Nanobody substitutions against a resolvase-type catalytic domain

The target is a resolvase/invertase-type recombinase catalytic domain-containing protein from Pseudomonadota.

Target sequence: MYGLLYGEYFMHVALYARVSTTRQADNDLSIPDQLRQLREWAAANGHLVIQEYVEPGASATDDKRPVFQQMISDAMMKPAAFEVIVIHSLSRFFRDGIEFGVYERKLAKNKVKVVSIT

Starting nanobody, numbered sequentially along the chain: EVQLLESGGGLVQAGDSLRLSCAASGRTSSIYDMGWFRQAPGKEREFVAAILLIIGRTYYADSVKGRFTISRDNAKNTVYLQMNSLKPEDTAIYYCAAGDKPITVGGIDESSFDYWGQGTQVTVSS

Predicted structure:
Amino acid sequence: MYGLLYGEYFMHVALYARVSTTRQADNDLSIPDQLRQLREWAAANGHLVIQEYVEPGASATDDKRPVFQQMISDAMMKPAAFEVIVIHSLSRFFRDGIEFGVYERKLAKNKVKVVSIT
Amino acid sequence: EVQLLESGGGLVQAGDSLRLSCAASGRTSSIYDMGWFRQAPGKEREFVAAILLIIGRTYYADSVKGRFTISRDNAKNTVYLQMNSLKPEDTAIYYCAAGDKPITVGGIDESSFDYWGQGTQVTVSS
């Protein structure tokens, strides 16, 4: 049996963090600092973190984002194991609004949302 | 408060198959993930395979992909490692591991797990 405290949590969430190659709006957070903030946000909102995803390397050398693709694959399982993907900022996650819109629509078909904490 | 007991180790010849089992007991309702590591003589312990119990997703070290399969018994707190096409390089002590917090995809290592078994020896002769 799974070792989860289902009855005490509002939603199941996944956390995604990556190294930023572009500093927009604010700080260039390390992966540990990103994860700390995301975990704190989940706890403050009564959510259960199901899975954490960390994208290695600089985005300029790995545009494929293999961990991101794995996360999308996991989100599209039937049934989905998590309802929300939580990220630090949208600009770290997507190159532009078109890319975001494509993934947002895909995820919404499986009732999965993307939330940015900044 | 989770105890892990490995079984199924032994001496086999190259090309043979072997199935390891790991039974979890104690506060098993808190387990998120289970996996296998191995340690060959004179080397650091290395990741072999993991299964994320909540979503059923499996992960493998490149050196064992296509040959090893991790699976679970939904009715029991047991995971298995089916090892096919064994090579002398697979000789090691195999350790079962379990964690009570989510592991990080993209960073699975020993720190991802909190509980460890005593290990079972697998020896593959040529």
């Amino acid at each position: 049996m799974y070792g989860l405290l289902y009855g005490e949590y509002f939603m199941h969430v996944a956390l995604y963090a990556r190294v930023s190659t572009t500093r927009q709006a604010d700080n260039d957070l390390s992966i540990p600092d990103q994860l700390r903030q995301l975990r704190e946000w989940a706890a403050a909102n009564g959510h259960l973190v199901i899975q954490e995803y960390v994208e290695p390397g600089a985005s300029a050398t790995d545009d494929k984002r293999p961990v991101f693709q794995q996360m999308i694959s996991d989100a599209m399982m039937k049934p989905a194991a998590f309802e929300v993907i939580v990220i630090h900022s949208l600009s770290r996650f997507f190159r532009d609004g078109i890319e975001f819109g494509v993934y947002e629509r895909k995820l919404a078909k499986n009732k999965v949302k993307v939330v940015s904490i900044t | 408060e989770v105890q892990l007991l490995e079984s199924g180790g032994g001496l086999v010849q190259a090309g043979d198959s072997l199935r390891l089992s790991c039974a979890a007991s104690g506060r098993t309702s808190s387990i998120y993930d289970m996996g296998w590591f191995r340690q060959a003589p004179g080397k650091e312990r290395e990741f072999v395979a993991a299964i994320l119990l909540i979503i059923g997703r499996t992960y493998y070290a490149d050196s064992v992909k296509g040959r090893f399969t991790i699976s679970r018994d939904n009715a029991k707190n047991t995971v298995y490692l089916q090892m096919n096409s064994l090579k002398p390089e697979d000789t090691a002590i195999y350790y079962c591991a379990a964690g009570d917090k989510p592991i990080t995809v993209g960073g699975i290592d020993e720190s991802s797990f909190d509980y460890w078994g005593q290990g079972t020896q697998v020896t593959v002769s040529s």

All structures here, and all verdicts on whether binding rises, falls or holds, are computed rather than measured.

The first mutant, V105S, is likely detrimental to binding relative to the starting design. The nanobody's V105 sits in CDR3, where its backbone hydrogen bonds to the backbone of target strand residues E52 and V54 and its side chain rests against target Q51 and Y53. With serine, the model cannot place the nanobody reliably. Losing valine's nonpolar bulk is a plausible cause, and the starting design remains the current lead.

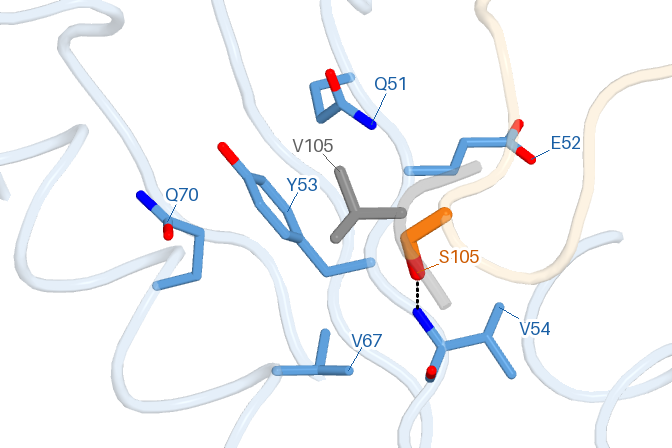
V105S near target Q51 to V54, V67 and Q70, with the old side chain in gray, the new one in orange and target residues in blue. The close-ups each come from a single predicted structure, whose polar contacts are dashed; the text goes by what most predictions agree on, which may be fewer bonds.

Judged against the current lead, I31T confers improved predicted binding. Neither isoleucine nor the smaller, more polar threonine makes a lasting target contact from this CDR1 position. Elsewhere, the nanobody's I55 picks up target Q51, while its L52 and P102 lose their packing on target Q51 and V49, respectively. These shifts do not clearly explain the gain. I31T is carried forward.

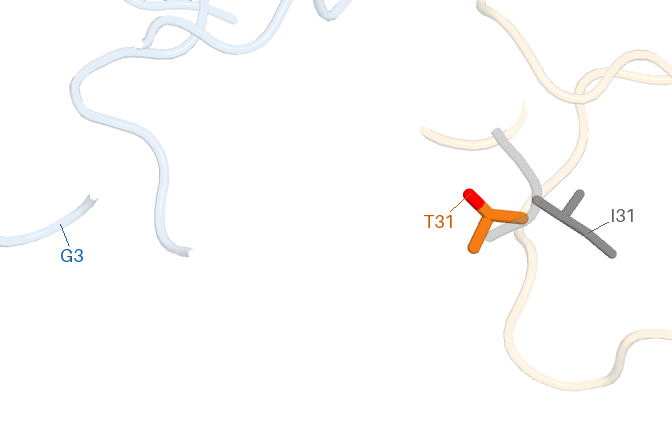
I31T, shown with target G3.

With T104D, predicted binding goes down sharply. The nanobody's T104, in CDR3, hydrogen bonds to target E52 and lies against E52, Y53 and V54, whereas the aspartate mutant has no dependable binding orientation. Aspartate would put a negative charge beside a glutamate and remove both a hydrogen bond donor and a methyl group, which probably accounts for the loss. Threonine stays.

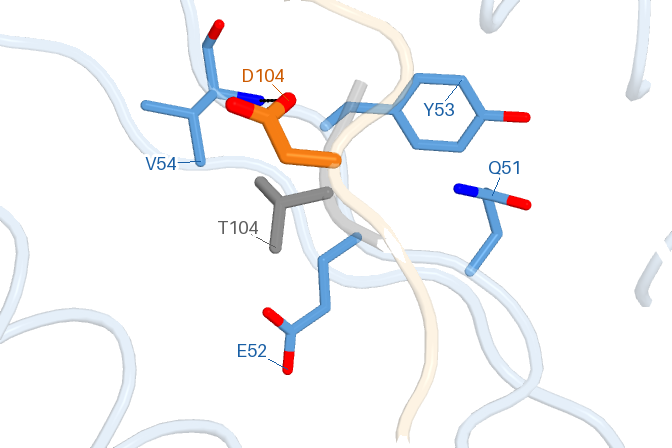
T104D beside target Q51, E52, Y53 and V54.

L52Q is likely neutral for binding. In the current lead, this CDR2 leucine only grazes target Q51, and glutamine forms a hydrogen bond to the same residue. A new hydrogen bond need not be a net gain, perhaps because both amides could bond to water just as well. The substitution is not kept.

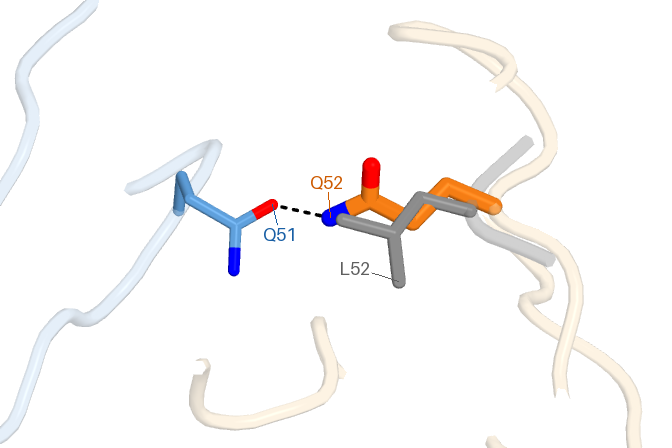
L52Q next to target Q51.

Compared with the current lead, G107L is predicted to improve binding. The CDR3 glycine has no regular contact with the target, while leucine reaches target V54. The nanobody's Y59 also switches from packing on target Q70 to hydrogen bonding with it. Leucine suits a nonpolar neighbor like valine, but replacing glycine also restricts a loop's flexibility, so the new contact may not be the source of the gain. G107L joins I31T in the lead.

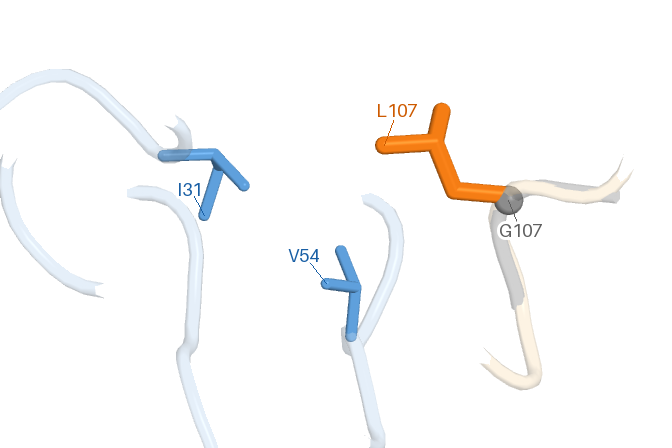
G107L with target I31 and V54.

Predicted binding drops with I103F. This CDR3 residue hydrogen bonds to target Q51 through its backbone, and does so with either side chain. The neighboring P102 even gains packing on target V49 and Q51, so the contacts do not account for the decline. One possibility is that the branched isoleucine better supports the loop's extended shape. It remains in place.

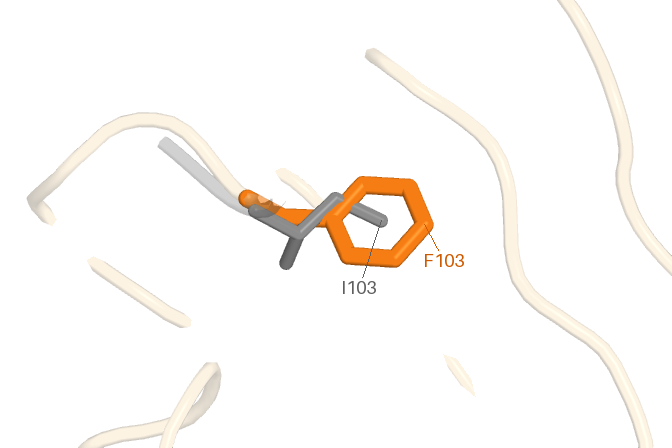
I103F, with no target residue close enough to be drawn.

L107A is expected to leave binding about the same. Alanine gives up leucine's contact with target V54, and the hydrogen bond from the nanobody's Y59 to target Q70 disappears too. Neither interaction therefore seems essential. The earlier gain at 107 may owe more to replacing a flexible glycine than to touching V54. The current lead keeps its leucine.

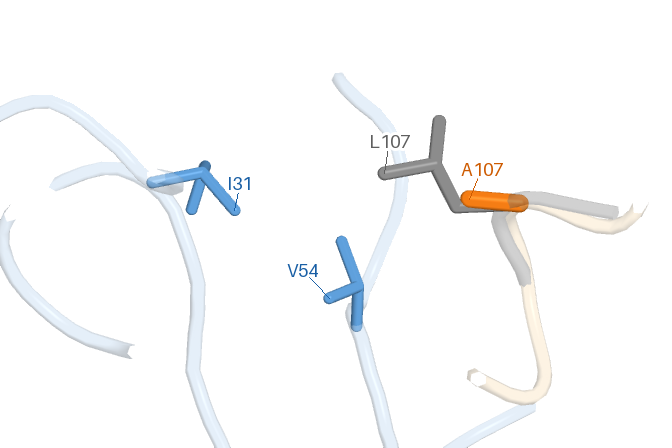
L107A with target I31 and V54.

Judged against the current lead, Y59G weakens predicted binding. The CDR2 tyrosine hydrogen bonds to Q70 on a target helix, and glycine makes no lasting contact. Since the previous mutant lost that bond at no apparent cost, the likelier problem is the missing aromatic ring, or the extra backbone freedom that glycine brings. Y59G is set aside.

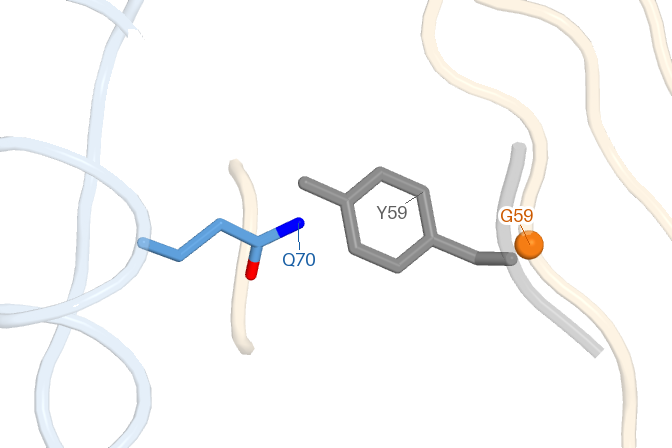
Y59G near target Q70.

With V105A, modelled binding goes down. In the current lead, the nanobody's valine nestles among target Q51, Y53 and V67. Alanine preserves the backbone hydrogen bonds to target E52 and V54, but its side chain packs against Y53 alone. This suggests that backbone pairing is only part of the job, and that valine's methyl groups fill useful space between the target's strand and helix. Valine is retained.

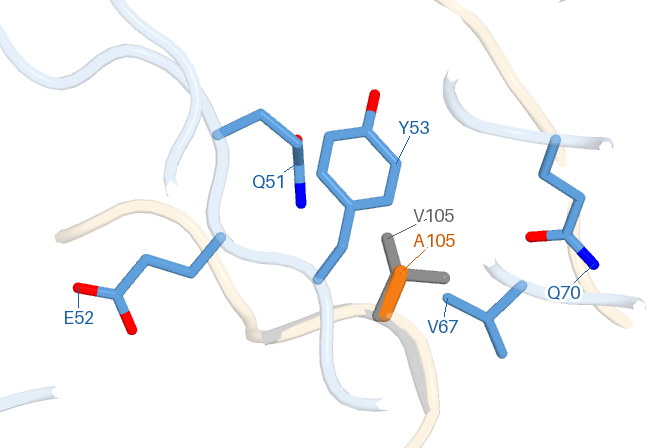
V105A among target Q51, E52, Y53, V67 and Q70.

Y59F is likely beneficial for binding. Removing the hydroxyl from this CDR2 tyrosine ends its hydrogen bond to target Q70, and the phenylalanine only brushes that residue. The contacts offer no direct explanation for the gain. Taken with the glycine mutant, the result suggests that the ring is useful, perhaps in supporting the nanobody's own structure, while the hydroxyl is dispensable. Y59F joins I31T and G107L in the current lead.

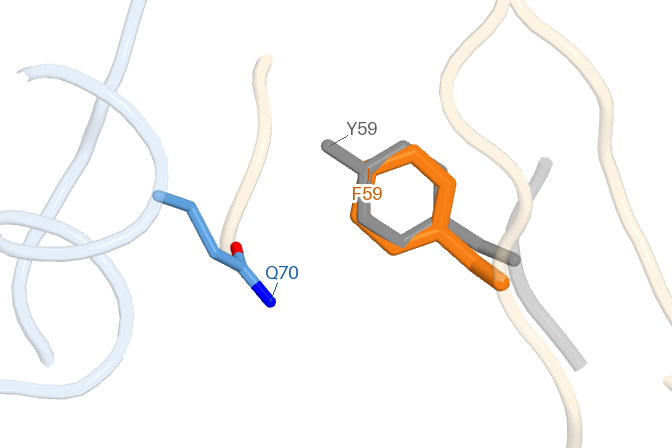
Y59F near target Q70.

T104L confers diminished predicted binding. Leucine still packs on target E52 and V54 and newly reaches target L35, but it loses threonine's hydrogen bond to E52 and its contact with Y53. The nanobody's I55 and P102 gain contact with target Q51, while V105 slips away from target V67. Both leucine and aspartate have now fared worse here, which points to a need for a compact, uncharged hydrogen bond donor. T104 stays.

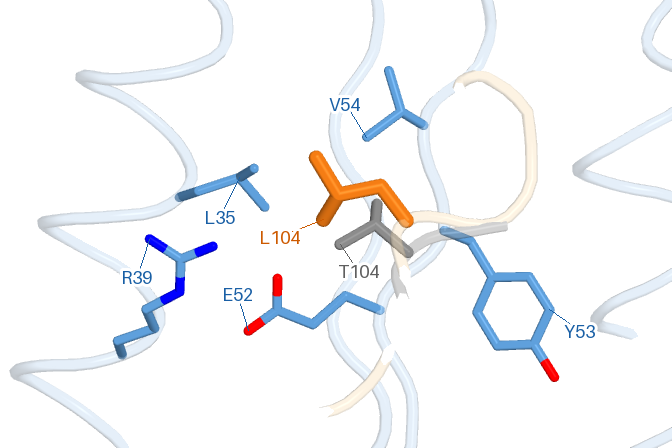
T104L with target L35, R39, E52, Y53 and V54.

Predicted binding falls with L52N. In place of leucine's glancing contact with target Q51, asparagine hydrogen bonds to the backbone of target I50. The rest of CDR2 changes its grip: I55 loses its packing on target D74 and M77, and R57 trades a hydrogen bond to the backbone of target Q70 for one to its side chain. Glutamine was tolerated here, so polarity alone is an unlikely culprit. The shorter asparagine may instead draw the loop out of position, and it is not adopted.

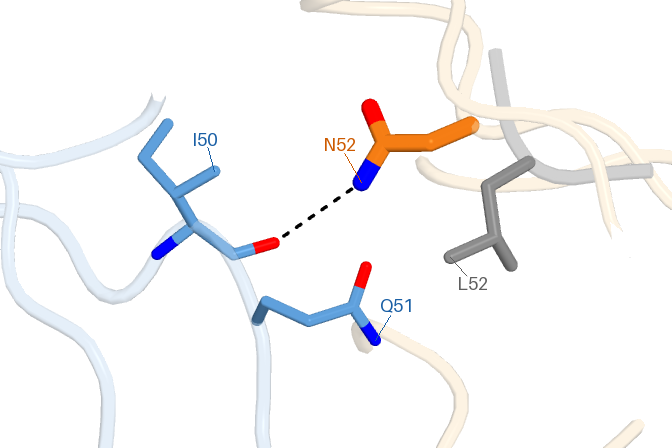
L52N beside target I50 and Q51.

Relative to the current lead, V105F is likely to be severely detrimental to binding. Where the CDR3 valine fits against target Q51, Y53 and V67, phenylalanine leaves the model without a trustworthy arrangement of the two proteins. The ring is probably too large to fit while the backbone pairs with target E52 and V54, so nonpolar character alone seems insufficient. The lead is unchanged.

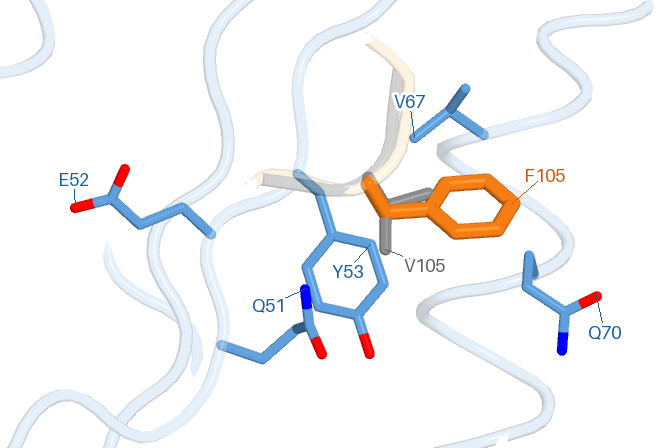
V105F among target Q51, E52, Y53, V67 and Q70.

R57H reduces predicted binding. The CDR2 arginine forms a salt bridge with target D74, lies along target Q70 and hydrogen bonds to its backbone. Histidine still packs on Q70 and hydrogen bonds to both residues, but the salt bridge is gone. The nanobody's I55 also exchanges target M77 for Q51 and A81. A shorter, mostly neutral side chain is presumably a poorer partner for the aspartate, and arginine is kept.

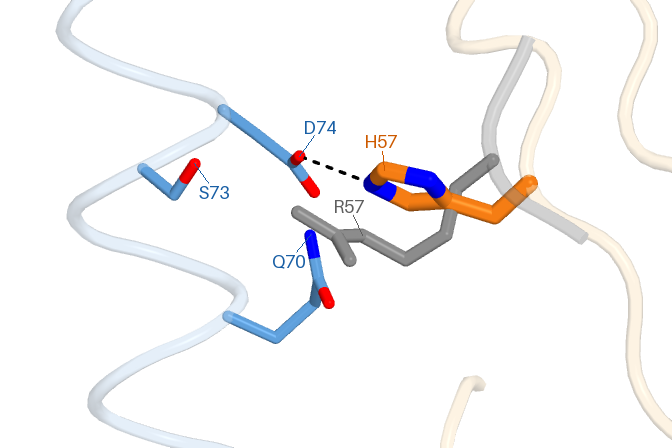
R57H facing target Q70, S73 and D74.

When V105S is made again, now in a lead carrying I31T+Y59F+G107L, predicted binding goes down steeply. This time the contacts can be read. Serine keeps the backbone bonds to target E52 and V54, touches Y53 and adds a hydrogen bond to Q70, but it loses valine's packing on Q51 and V67. The nanobody's I55 and P102 gain contact with target Q51 and V49, respectively. As with alanine, the space seems underfilled, and the added interactions do not compensate. Valine stays.

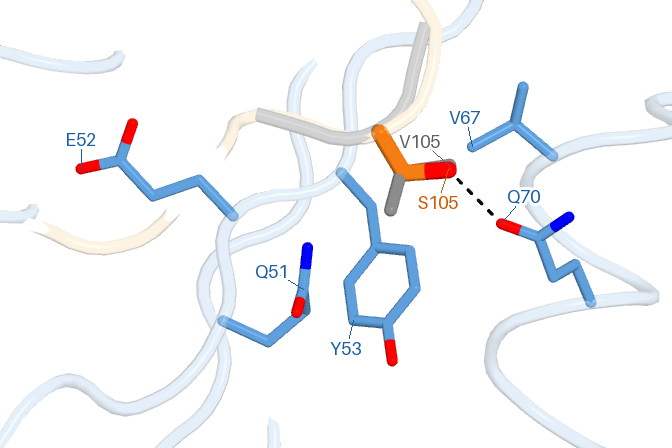
V105S in the updated lead, with target Q51, E52, Y53, V67 and Q70.

The best design overall is I31T+Y59F+G107L. It is predicted to bind far better than the starting nanobody, with moderate confidence in the modelled interface.

Final sequence: EVQLLESGGGLVQAGDSLRLSCAASGRTSSTYDMGWFRQAPGKEREFVAAILLIIGRTFYADSVKGRFTISRDNAKNTVYLQMNSLKPEDTAIYYCAAGDKPITVGLIDESSFDYWGQGTQVTVSS

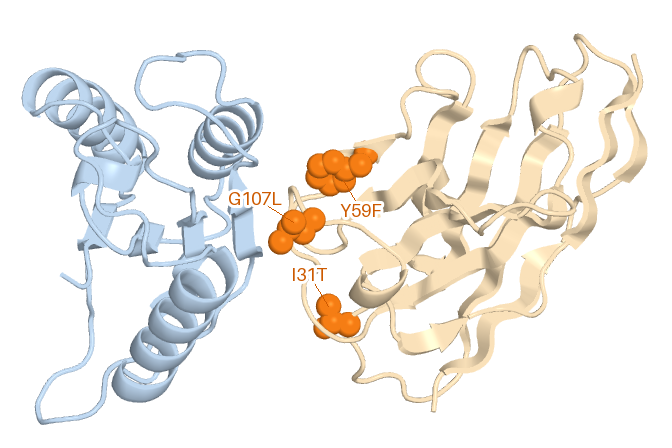
The final complex, with the target in pale blue, the nanobody in pale orange and the side chains that differ from the start as orange spheres.

The predictions favor a binder whose CDR3 runs along the target strand from Q51 to V54, with backbone hydrogen bonds from nanobody positions 103 and 105. At 105 they favor valine's compact nonpolar side chain, fitted against target Q51, Y53 and V67, over anything smaller or larger that was tried. At 104 they favor threonine, which hydrogen bonds to target E52, over leucine and especially over a negative charge. Isoleucine is preferred to phenylalanine at 103.

CDR2 supplies the rest of the main interface, with the favored arginine at 57 pairing with target D74. In the final model, the nanobody's I55 rests on target D74, M77 and F82, and its I54 and CDR3 residue P102 rest on target I50, though none of these three was varied.

Around this core, the predictions favor threonine at nanobody position 31, phenylalanine at 59, leucine or alanine at 107, and leucine or glutamine at 52. They argue against glycine at 59 or 107, asparagine at 52, and any trade of the core's close packing or salt bridge for an extra hydrogen bond.